# Varying a nanobody against a tail assembly chaperone

The surface this nanobody covers is mostly helical, a patch of leucine, valine, isoleucine and phenylalanine side chains accompanied by serines, threonines, aspartates and lysines. It belongs to a tail assembly chaperone E/41/14-like protein from Pseudomonadota.

Target sequence, possibly one domain of the protein: MTTPTSKTIMLDTPIKRGQQTINEVTVRKPNAGELRGLSLSSLLTLDVNELGKLLPRITTPILHEPDIQQLDPADLVELGTGAISFFVKKDKQEALSPTA

Starting nanobody: EVQLVESGGGLVQAGGSLRLSCAASGFTLSKALTTWYRQAPGKEREWVAAISINGLTLYADSVKGRFTISRDNSKNTVYLQMNSLKPEDTAVYYCNVYREVGPFELDGYWGQGTQVTVSS

The two are predicted to dock like this:
């Protein structure tokens, strides 16, 4: 019922950076400055270059653009949809409640 | 009113084919990101395929080469053509749609799911 401001996503294919292995990534709701140069229409393309602009700004641990370019497609989609899901309007979701 | 209607599931023998449909009313799928997921018994929901607003298609490795996602804008419907089906494809398949409704504002919808059962 609450609108979360972050999501933790378990990667299907862990990222290795030197001796570090990243198995999960937390994506948080972007603030206005983090959306600079982006639009929902560009993000809805799931273009790896567009997601490569956004995800480094909002992921923990930080995913750098090279990491994003090499993501397993399932992980790219889950991270991308996780990020854009923060823009779903909550009151419209509540309007679909079936309880009389 | 916005609706997503999924159809096309059923029982099929291994090696067979099915085509799933996700038909929308109340909005245009060509302006939406449509994603197919599946969930097998006892497993977490798994991404299968996506078609973006500009028509980019993406597939999970487990289905690449066997499944094809497509969109027919004249029917406002997204399809998942599933060929060479295997028992491990058995799952409830869901379509999920995100569409932009304002500056950084989305509507999100899930279908109720359609069962696909692949017997050996």
């Amino acid at each position: 019922m609450t609108t979360p401001t972050s999501k933790t996503i378990m990667l299907d294919t862990p990222i290795k950076r030197g001796q570090q292995t990243i198995n999960e990534v937390t994506v948080r709701k972007p603030n206005a400055g983090e959306l600079r140069g982006l639009s929902l229409s560009s993000l809805l393309t799931l273009d790896v270059n567009e997601l490569g602009k956004l995800l480094p700004r909002i992921t923990t641990p930080i995913l750098h653009e090279p990491d994003i370019q090499q993501l397993d497609p399932a992980d790219l989609v889950e991270l991308g949809t996780g990020a854009i899901s923060f823009f779903v309007k909550k009151d419209k979701q509540e309007a679909l409640s079936p309880t009389a | 009113e916005v609706q997503l209607v999924e159809s096309g599931g059923g029982l099929v023998q291994a090696g067979g084919s099915l085509r799933l449909s996700c038909a929308a009313s109340g909005f245009t799928l060509s302006k939406a990101l449509t994603t197919w997921y599946r969930q097998a018994p006892g497993k977490e929901r798994e991404w299968v395929a996506a078609i973006s607003i500009n028509g980019l298609t993406l597939y999970a490795d487990s289905v690449k080469g066997r499944f094809t996602i497509s969109r027919d804008n004249s029917k406002n419907t997204v399809y998942l053509q599933m060929n060479s089906l295997k028992p491990e494809d058995t799952a409830v398949y869901y379509c999920n749609v995100y569409r932009e409704v304002g500056p950084f504002e989305l509507d999100g919808y899930w279908g109720q799911g359609t069962q696909v059962t692949v017997s050996s």

All structures and binding outcomes here are predicted by computation, and none is measured. Residues are numbered sequentially along each chain, without an antibody scheme.

In the starting model, the binder's CDR1 and CDR2 loops cover target Leu44, Thr45 and Leu46, while its framework Trp47 rests on target Pro73, Ala74 and Val77. CDR3 reaches target Leu40 and the stretch from Ile84 to Lys92. Each variant is compared with the parent sequence, meaning the best design so far.

## 1. L33I/D107R

L33I/D107R underperforms the parent sequence in silico. In CDR1, Ile33 touches target Leu44 and Leu46 just as leucine does. The charge reversal in CDR3 trades a salt bridge to target Lys92 for one to Asp91. Either the altered branching or the new pairing could be responsible.

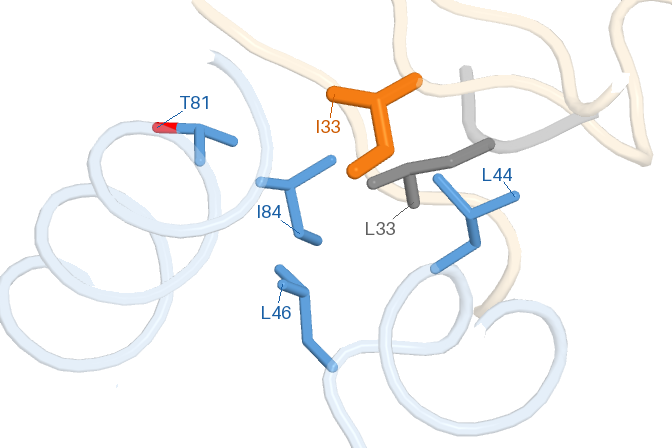
L33I, with the old side chain gray, the new one orange, and target Leu44, Leu46, Thr81 and Ile84 blue. Only one of the repeated predictions is pictured each time, with dashes for its possible hydrogen bonds; some don't hold up in repeat predictions, and the text doesn't count them.

## 2. S52L/G102L

With S52L/G102L, the design underperforms in silico. Leu52 in CDR2 reaches target Leu46, but its side chain cannot make serine's hydrogen bond to the Thr45 backbone. Binder Leu33 and Ile53 both lose target Leu44, suggesting that the added bulk displaces its neighbors. CDR3 position 102 only grazes target Leu40 with either residue.

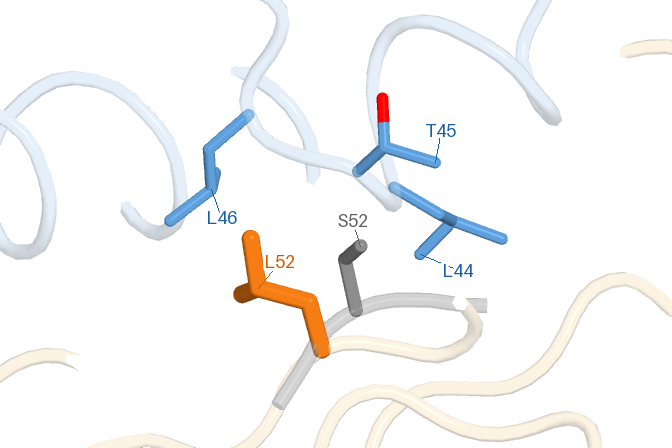
S52L beside target Leu44, Thr45 and Leu46.

## 3. A50R/D107P

A50R/D107P underperforms by a wide margin in silico, and its placement on the target is uncertain. In the parent sequence, CDR2 Ala50 lies at the edge of target Leu46, a nonpolar setting that may not accommodate arginine. Proline at 107 removes the charge that pairs with target Lys92 and also constrains the CDR3 backbone.

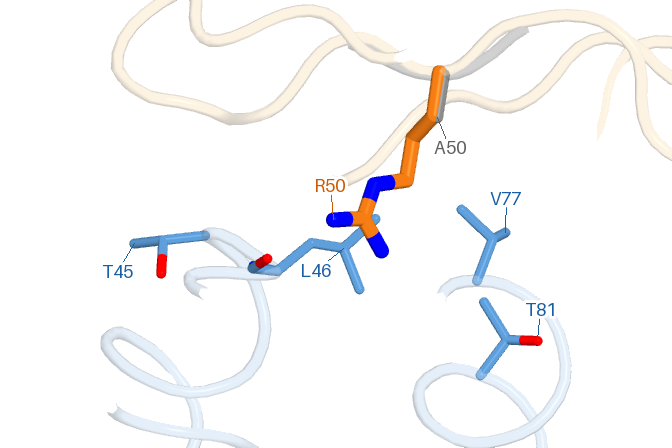
A50R laid onto the parent's pose, near target Thr45, Leu46, Val77 and Thr81.

## 4. N54F/Y59N

The CDR2 pair N54F/Y59N underperforms in silico. Before the changes, Asn54 rests against target Thr45 and Tyr59 only brushes target Pro73. The variant yields no dependable model of the complex, so contacts cannot explain the decline.

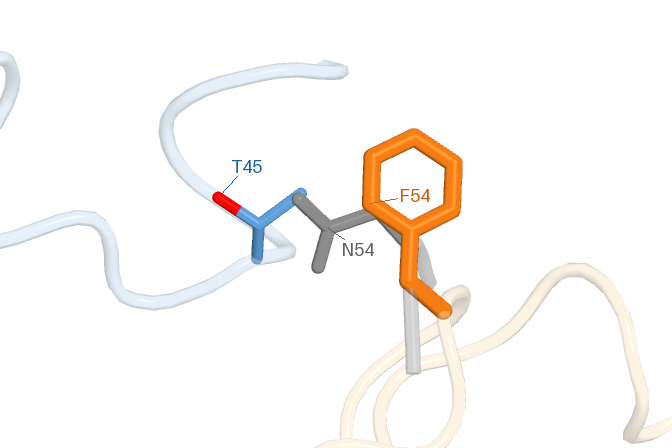
N54F next to target Thr45.

## 5. I53Q/E105I

I53Q/E105I roughly matches the parent sequence in silico and is not kept. Gln53 exchanges isoleucine's packing on target Ser41, Leu44 and Thr45 for a hydrogen bond to the Ser41 backbone. Ile105 still lies against target Lys89, whose salt bridge passes from binder Glu105 to Asp107. The gains and losses may cancel.

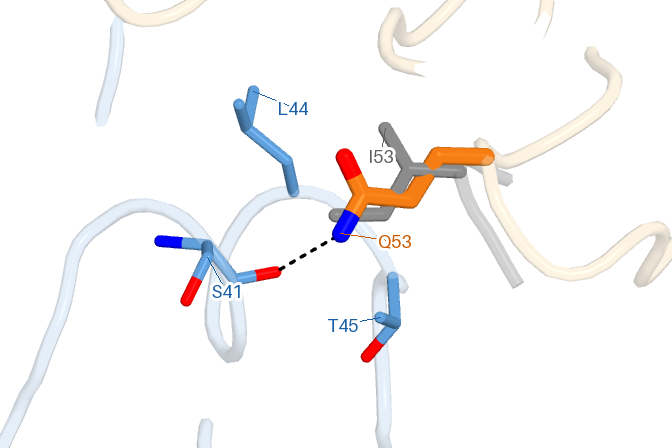
I53Q among target Ser41, Leu44 and Thr45.

## 6. L33R/L106M

In silico, L33R/L106M underperforms severely, with no reliable bound arrangement. Both original leucines occupy hydrophobic sites: Leu33 on target Leu44 and Leu46, and Leu106 among target Leu40, Leu44, Ile84, Phe87 and Val88. Burying arginine's charge is probably costly, though the more flexible methionine may contribute.

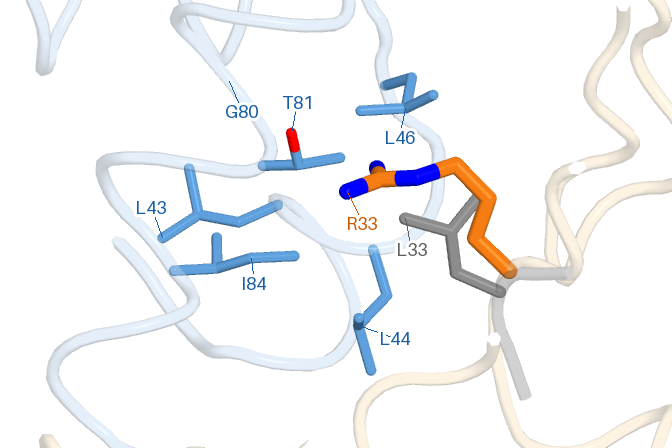
L33R superimposed on the parent's pose, with target Leu44, Leu46, Thr81 and Ile84.

## 7. S52M/R99G

S52M/R99G also underperforms greatly in silico, and the binder cannot be placed with confidence. Methionine removes the hydroxyl that bonds to the target Thr45 backbone and adds nonpolar bulk, as leucine does in variant 2. Binder Arg99 has no consistent target partner, but glycine there could loosen CDR3.

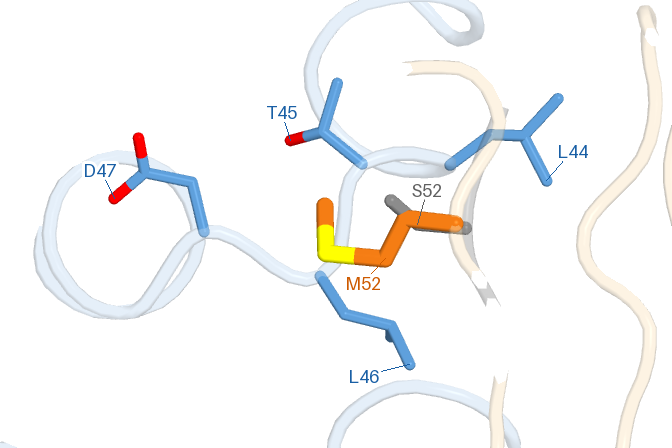
S52M overlaid on the parent's pose, alongside target Leu44 through Asp47.

## 8. E100R

E100R alone performs about level with the parent sequence in silico. Arginine preserves this CDR3 position's contact with target Leu40 and adds a hydrogen bond to Ser41, while binder Phe104 loses target Ser39. The site appears to accept either charge, and the parent sequence stands.

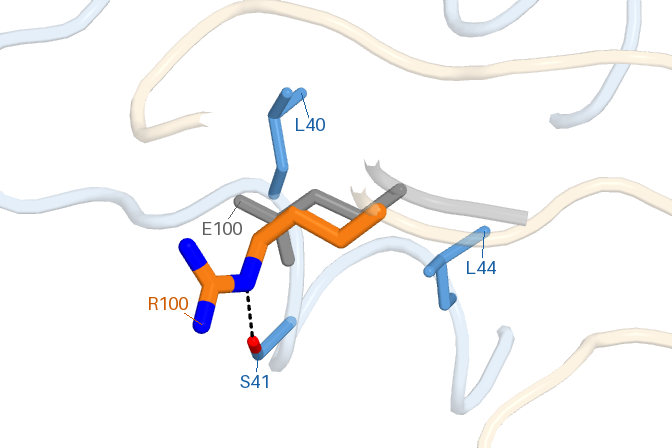
E100R near target Leu40, Ser41 and Leu44.

## 9. L106Y

The single change L106Y underperforms heavily in silico. Leu106 sits in the hydrophobic cluster around target Leu40, Leu44 and Ile84, and its backbone hydrogen-bonds to that of target Phe87. With tyrosine, no trustworthy pose emerges. The larger ring and its hydroxyl probably do not fit this site.

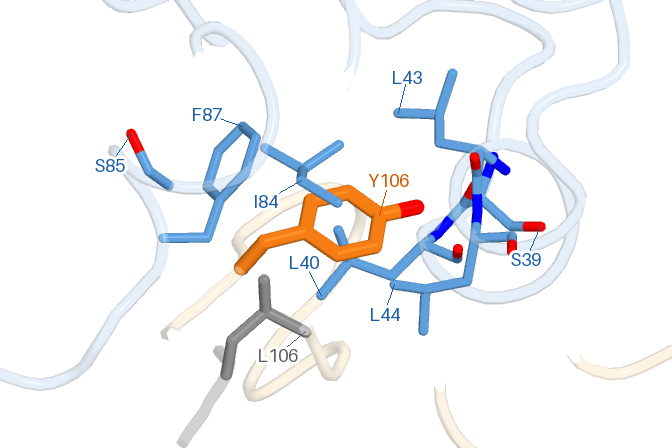
L106Y placed on the parent's pose, among target Leu40, Leu44, Ile84 and Phe87.

## 10. E105D

E105D makes little difference in silico and is not carried forward. The shorter acid still touches target Lys89 but no longer forms the salt bridge, suggesting that this charge pair adds little to predicted binding.

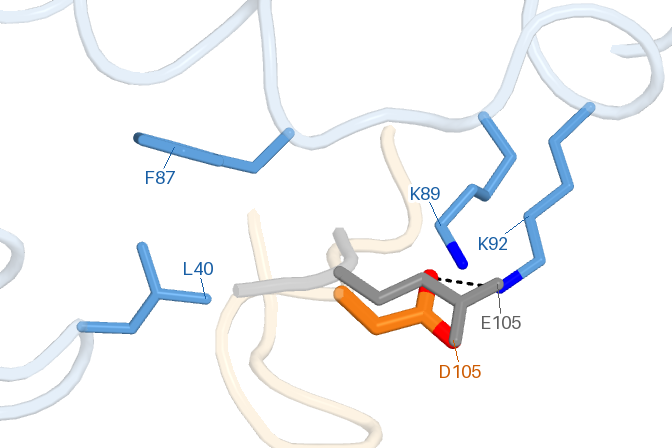
E105D with target Leu40, Phe87, Lys89 and Lys92.

## 11. S52N/Y109S

For S52N/Y109S, the in silico result is about even, leaving the parent sequence in place. Asparagine reproduces serine's packing on target Thr45 and its hydrogen bond to that backbone, although binder Asn54 loses touch with Thr45. Shortening CDR3 Tyr109 gives up only a glancing contact with target Lys92.

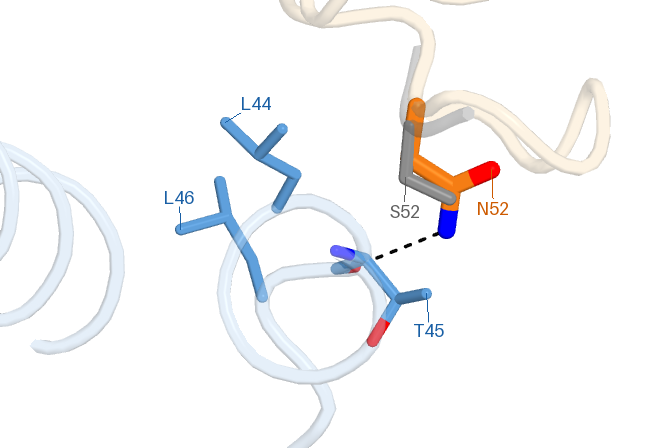
S52N facing target Leu44, Thr45 and Leu46.

## 12. A50P/L56G

A50P/L56G is comparable to the parent sequence in silico and is not adopted. Pro50 adds nonpolar contact with target Leu46 and Val77, and binder Trp47 reaches target Glu78. Possibly offsetting this, Gly56 loses leucine's faint contacts with target Thr45 and Leu46, and binder Ser52 loses its hydrogen bond.

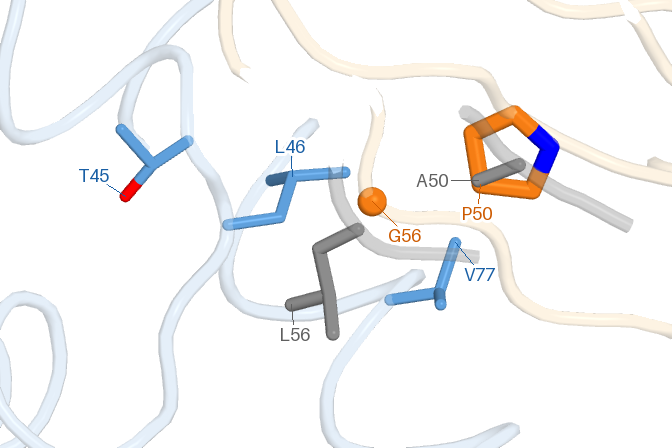
A50P and L56G around target Thr45, Leu46 and Val77.

## 13. S52N/E100Q

S52N/E100Q outperforms in silico and becomes the parent sequence. Asn52 retains the bond to target Thr45, while neutral Gln100 stays against target Leu40 and gains a hydrogen bond to the Ser41 backbone. Elsewhere, binder Trp110 picks up target Pro98, Asn54 leaves target Thr45, and Phe104 leaves target Ser39 and Leu40.

Unlike glutamate, glutamine can donate a side-chain hydrogen bond, which may help here. Neither change is tested alone, however, so the gain belongs to the pair.

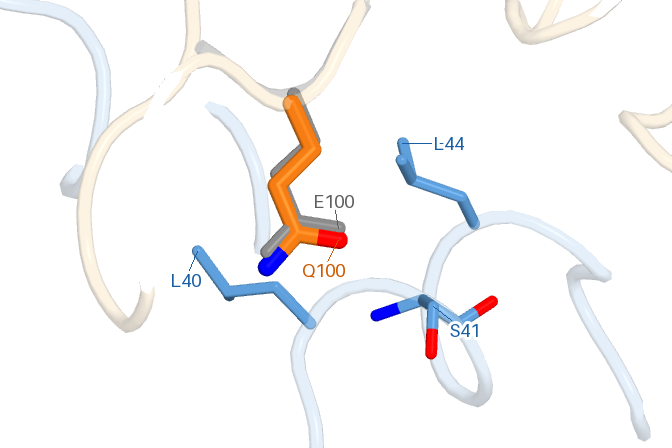
E100Q beside target Leu40, Ser41 and Leu44.

## 14. D107E

D107E is on a par with the new parent sequence in silico, so Asp107 stays. The longer acid loses the salt bridge to target Lys92 and only skims Val88 and Lys89. Binder Tyr98 also loses target Thr81. This second CDR3 charge pair therefore looks dispensable too.

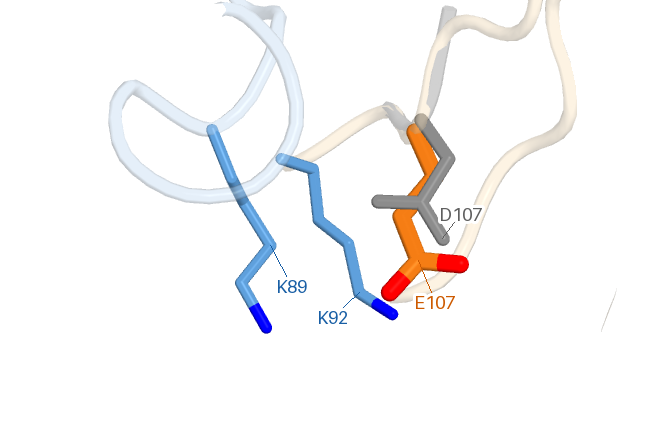
D107E near target Lys89 and Lys92.

## 15. N52G

N52G outperforms the parent sequence in silico and is carried forward. Glycine gives up the side-chain hydrogen bond and scarcely meets the target. However, neighboring Ile53 now forms a backbone-to-backbone hydrogen bond with target Leu44, and binder Asn54 returns to target Thr45. Removing the side chain plausibly lets CDR2 settle closer.

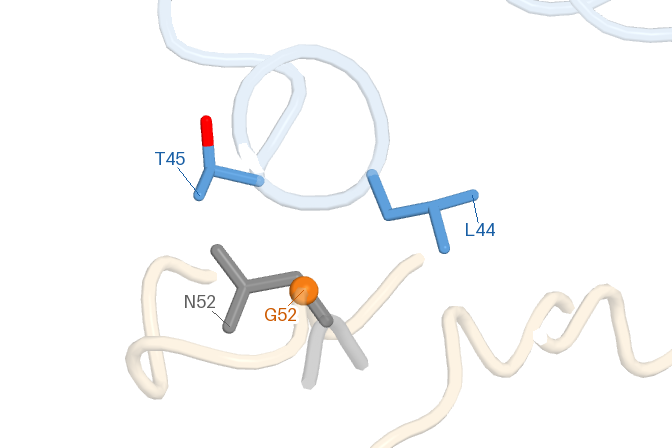
N52G opposite target Leu44 and Thr45.

## 16. L56Y/Y98Q

L56Y/Y98Q underperforms sharply in silico. In the current parent sequence, Leu56 lies against target Asp47, and Tyr98 covers target Ile84 and Val88. Both replacements make only marginal contacts. Losing an aromatic ring from a hydrophobic surface is a likely cost, but it cannot be separated from the change at 56.

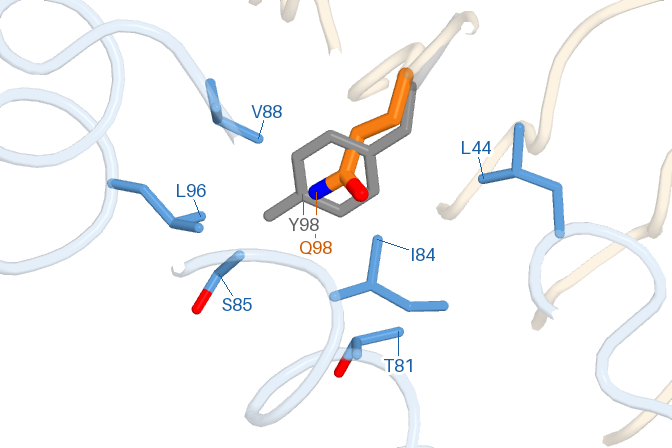
Y98Q with target Leu44, Thr81, Ile84 and Val88.

## 17. A50V/L56T

Together, A50V/L56T underperform in silico. Val50 gains target Leu46 and Val77, and binder Phe104 gains target Ser39, Leu40 and Phe87. Against that, Thr56 loses target Asp47, binder Trp47 loses target Pro73, and the backbone bond from binder Ile53 to target Leu44 disappears. The extra packing apparently does not compensate for a less well seated CDR2.

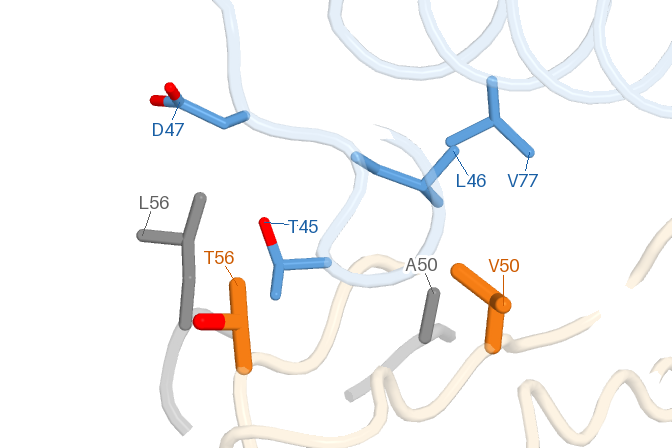
A50V and L56T near target Thr45, Leu46, Asp47 and Val77.

## 18. F104L/G108E

F104L/G108E outperforms in silico, and both CDR3 changes are kept. Where Phe104 leans on target Leu35, the smaller leucine meets target Phe87. Glu108 lies against target Val88, which glycine hardly reaches, presumably using the nonpolar stem of its side chain. Either change, or both, may supply the gain.

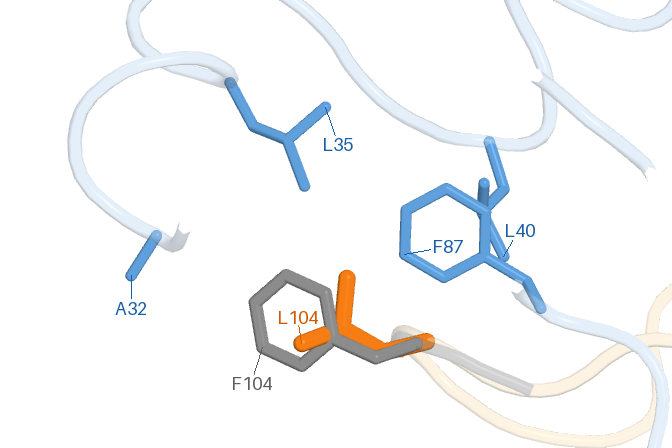
F104L among target Ala32, Leu35, Leu40 and Phe87.

## The resulting design

The best design overall is variant 18: EVQLVESGGGLVQAGGSLRLSCAASGFTLSKALTTWYRQAPGKEREWVAAIGINGLTLYADSVKGRFTISRDNSKNTVYLQMNSLKPEDTAVYYCNVYRQVGPLELDEYWGQGTQVTVSS

It carries S52G/E100Q/F104L/G108E relative to the starting nanobody, which it outperforms by a large margin in silico. Its interface is predicted with confidence.

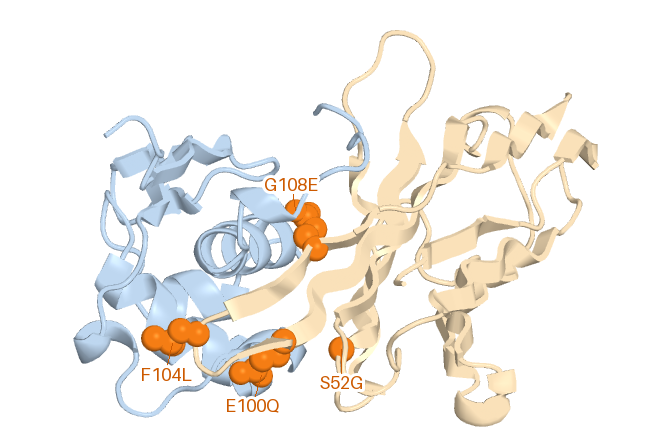
The whole final complex, with the target pale blue, the binder pale orange and side chains that differ from the start as orange spheres.

## What this target wants from a binder

The predictions favor a closely fitted hydrophobic center. The clearest case is binder Leu106, which nestles among target Leu40, Leu44, Ile84, Phe87 and Val88 and pairs its backbone with Phe87 and Lys89. Binder Leu33 on target Leu44 and Leu46, Tyr98 on target Ile84 and Val88, and Leu56 on target Asp47 also look worth keeping, though that evidence comes from paired changes. Binder Trp47 and Leu58 cover target Val77 and remain untested.

Around this center, the models favor hydrogen bonds to the target backbone. Glycine at binder position 52 appears to let Ile53 bond to target Leu44, and glutamine at 100 reaches target Ser41. Binder Leu104 and Glu108 are favored as a pair beside target Phe87 and Val88. The salt bridges to target Lys89 and Lys92 can each be lost at little predicted cost.

The predictions argue against tyrosine at binder position 106. Less directly, they discourage arginine at 33 or 50, large nonpolar side chains at 52, glutamine at 98 and proline at 107. Added packing is no guarantee of stronger predicted binding, particularly when a backbone hydrogen bond is lost along the way.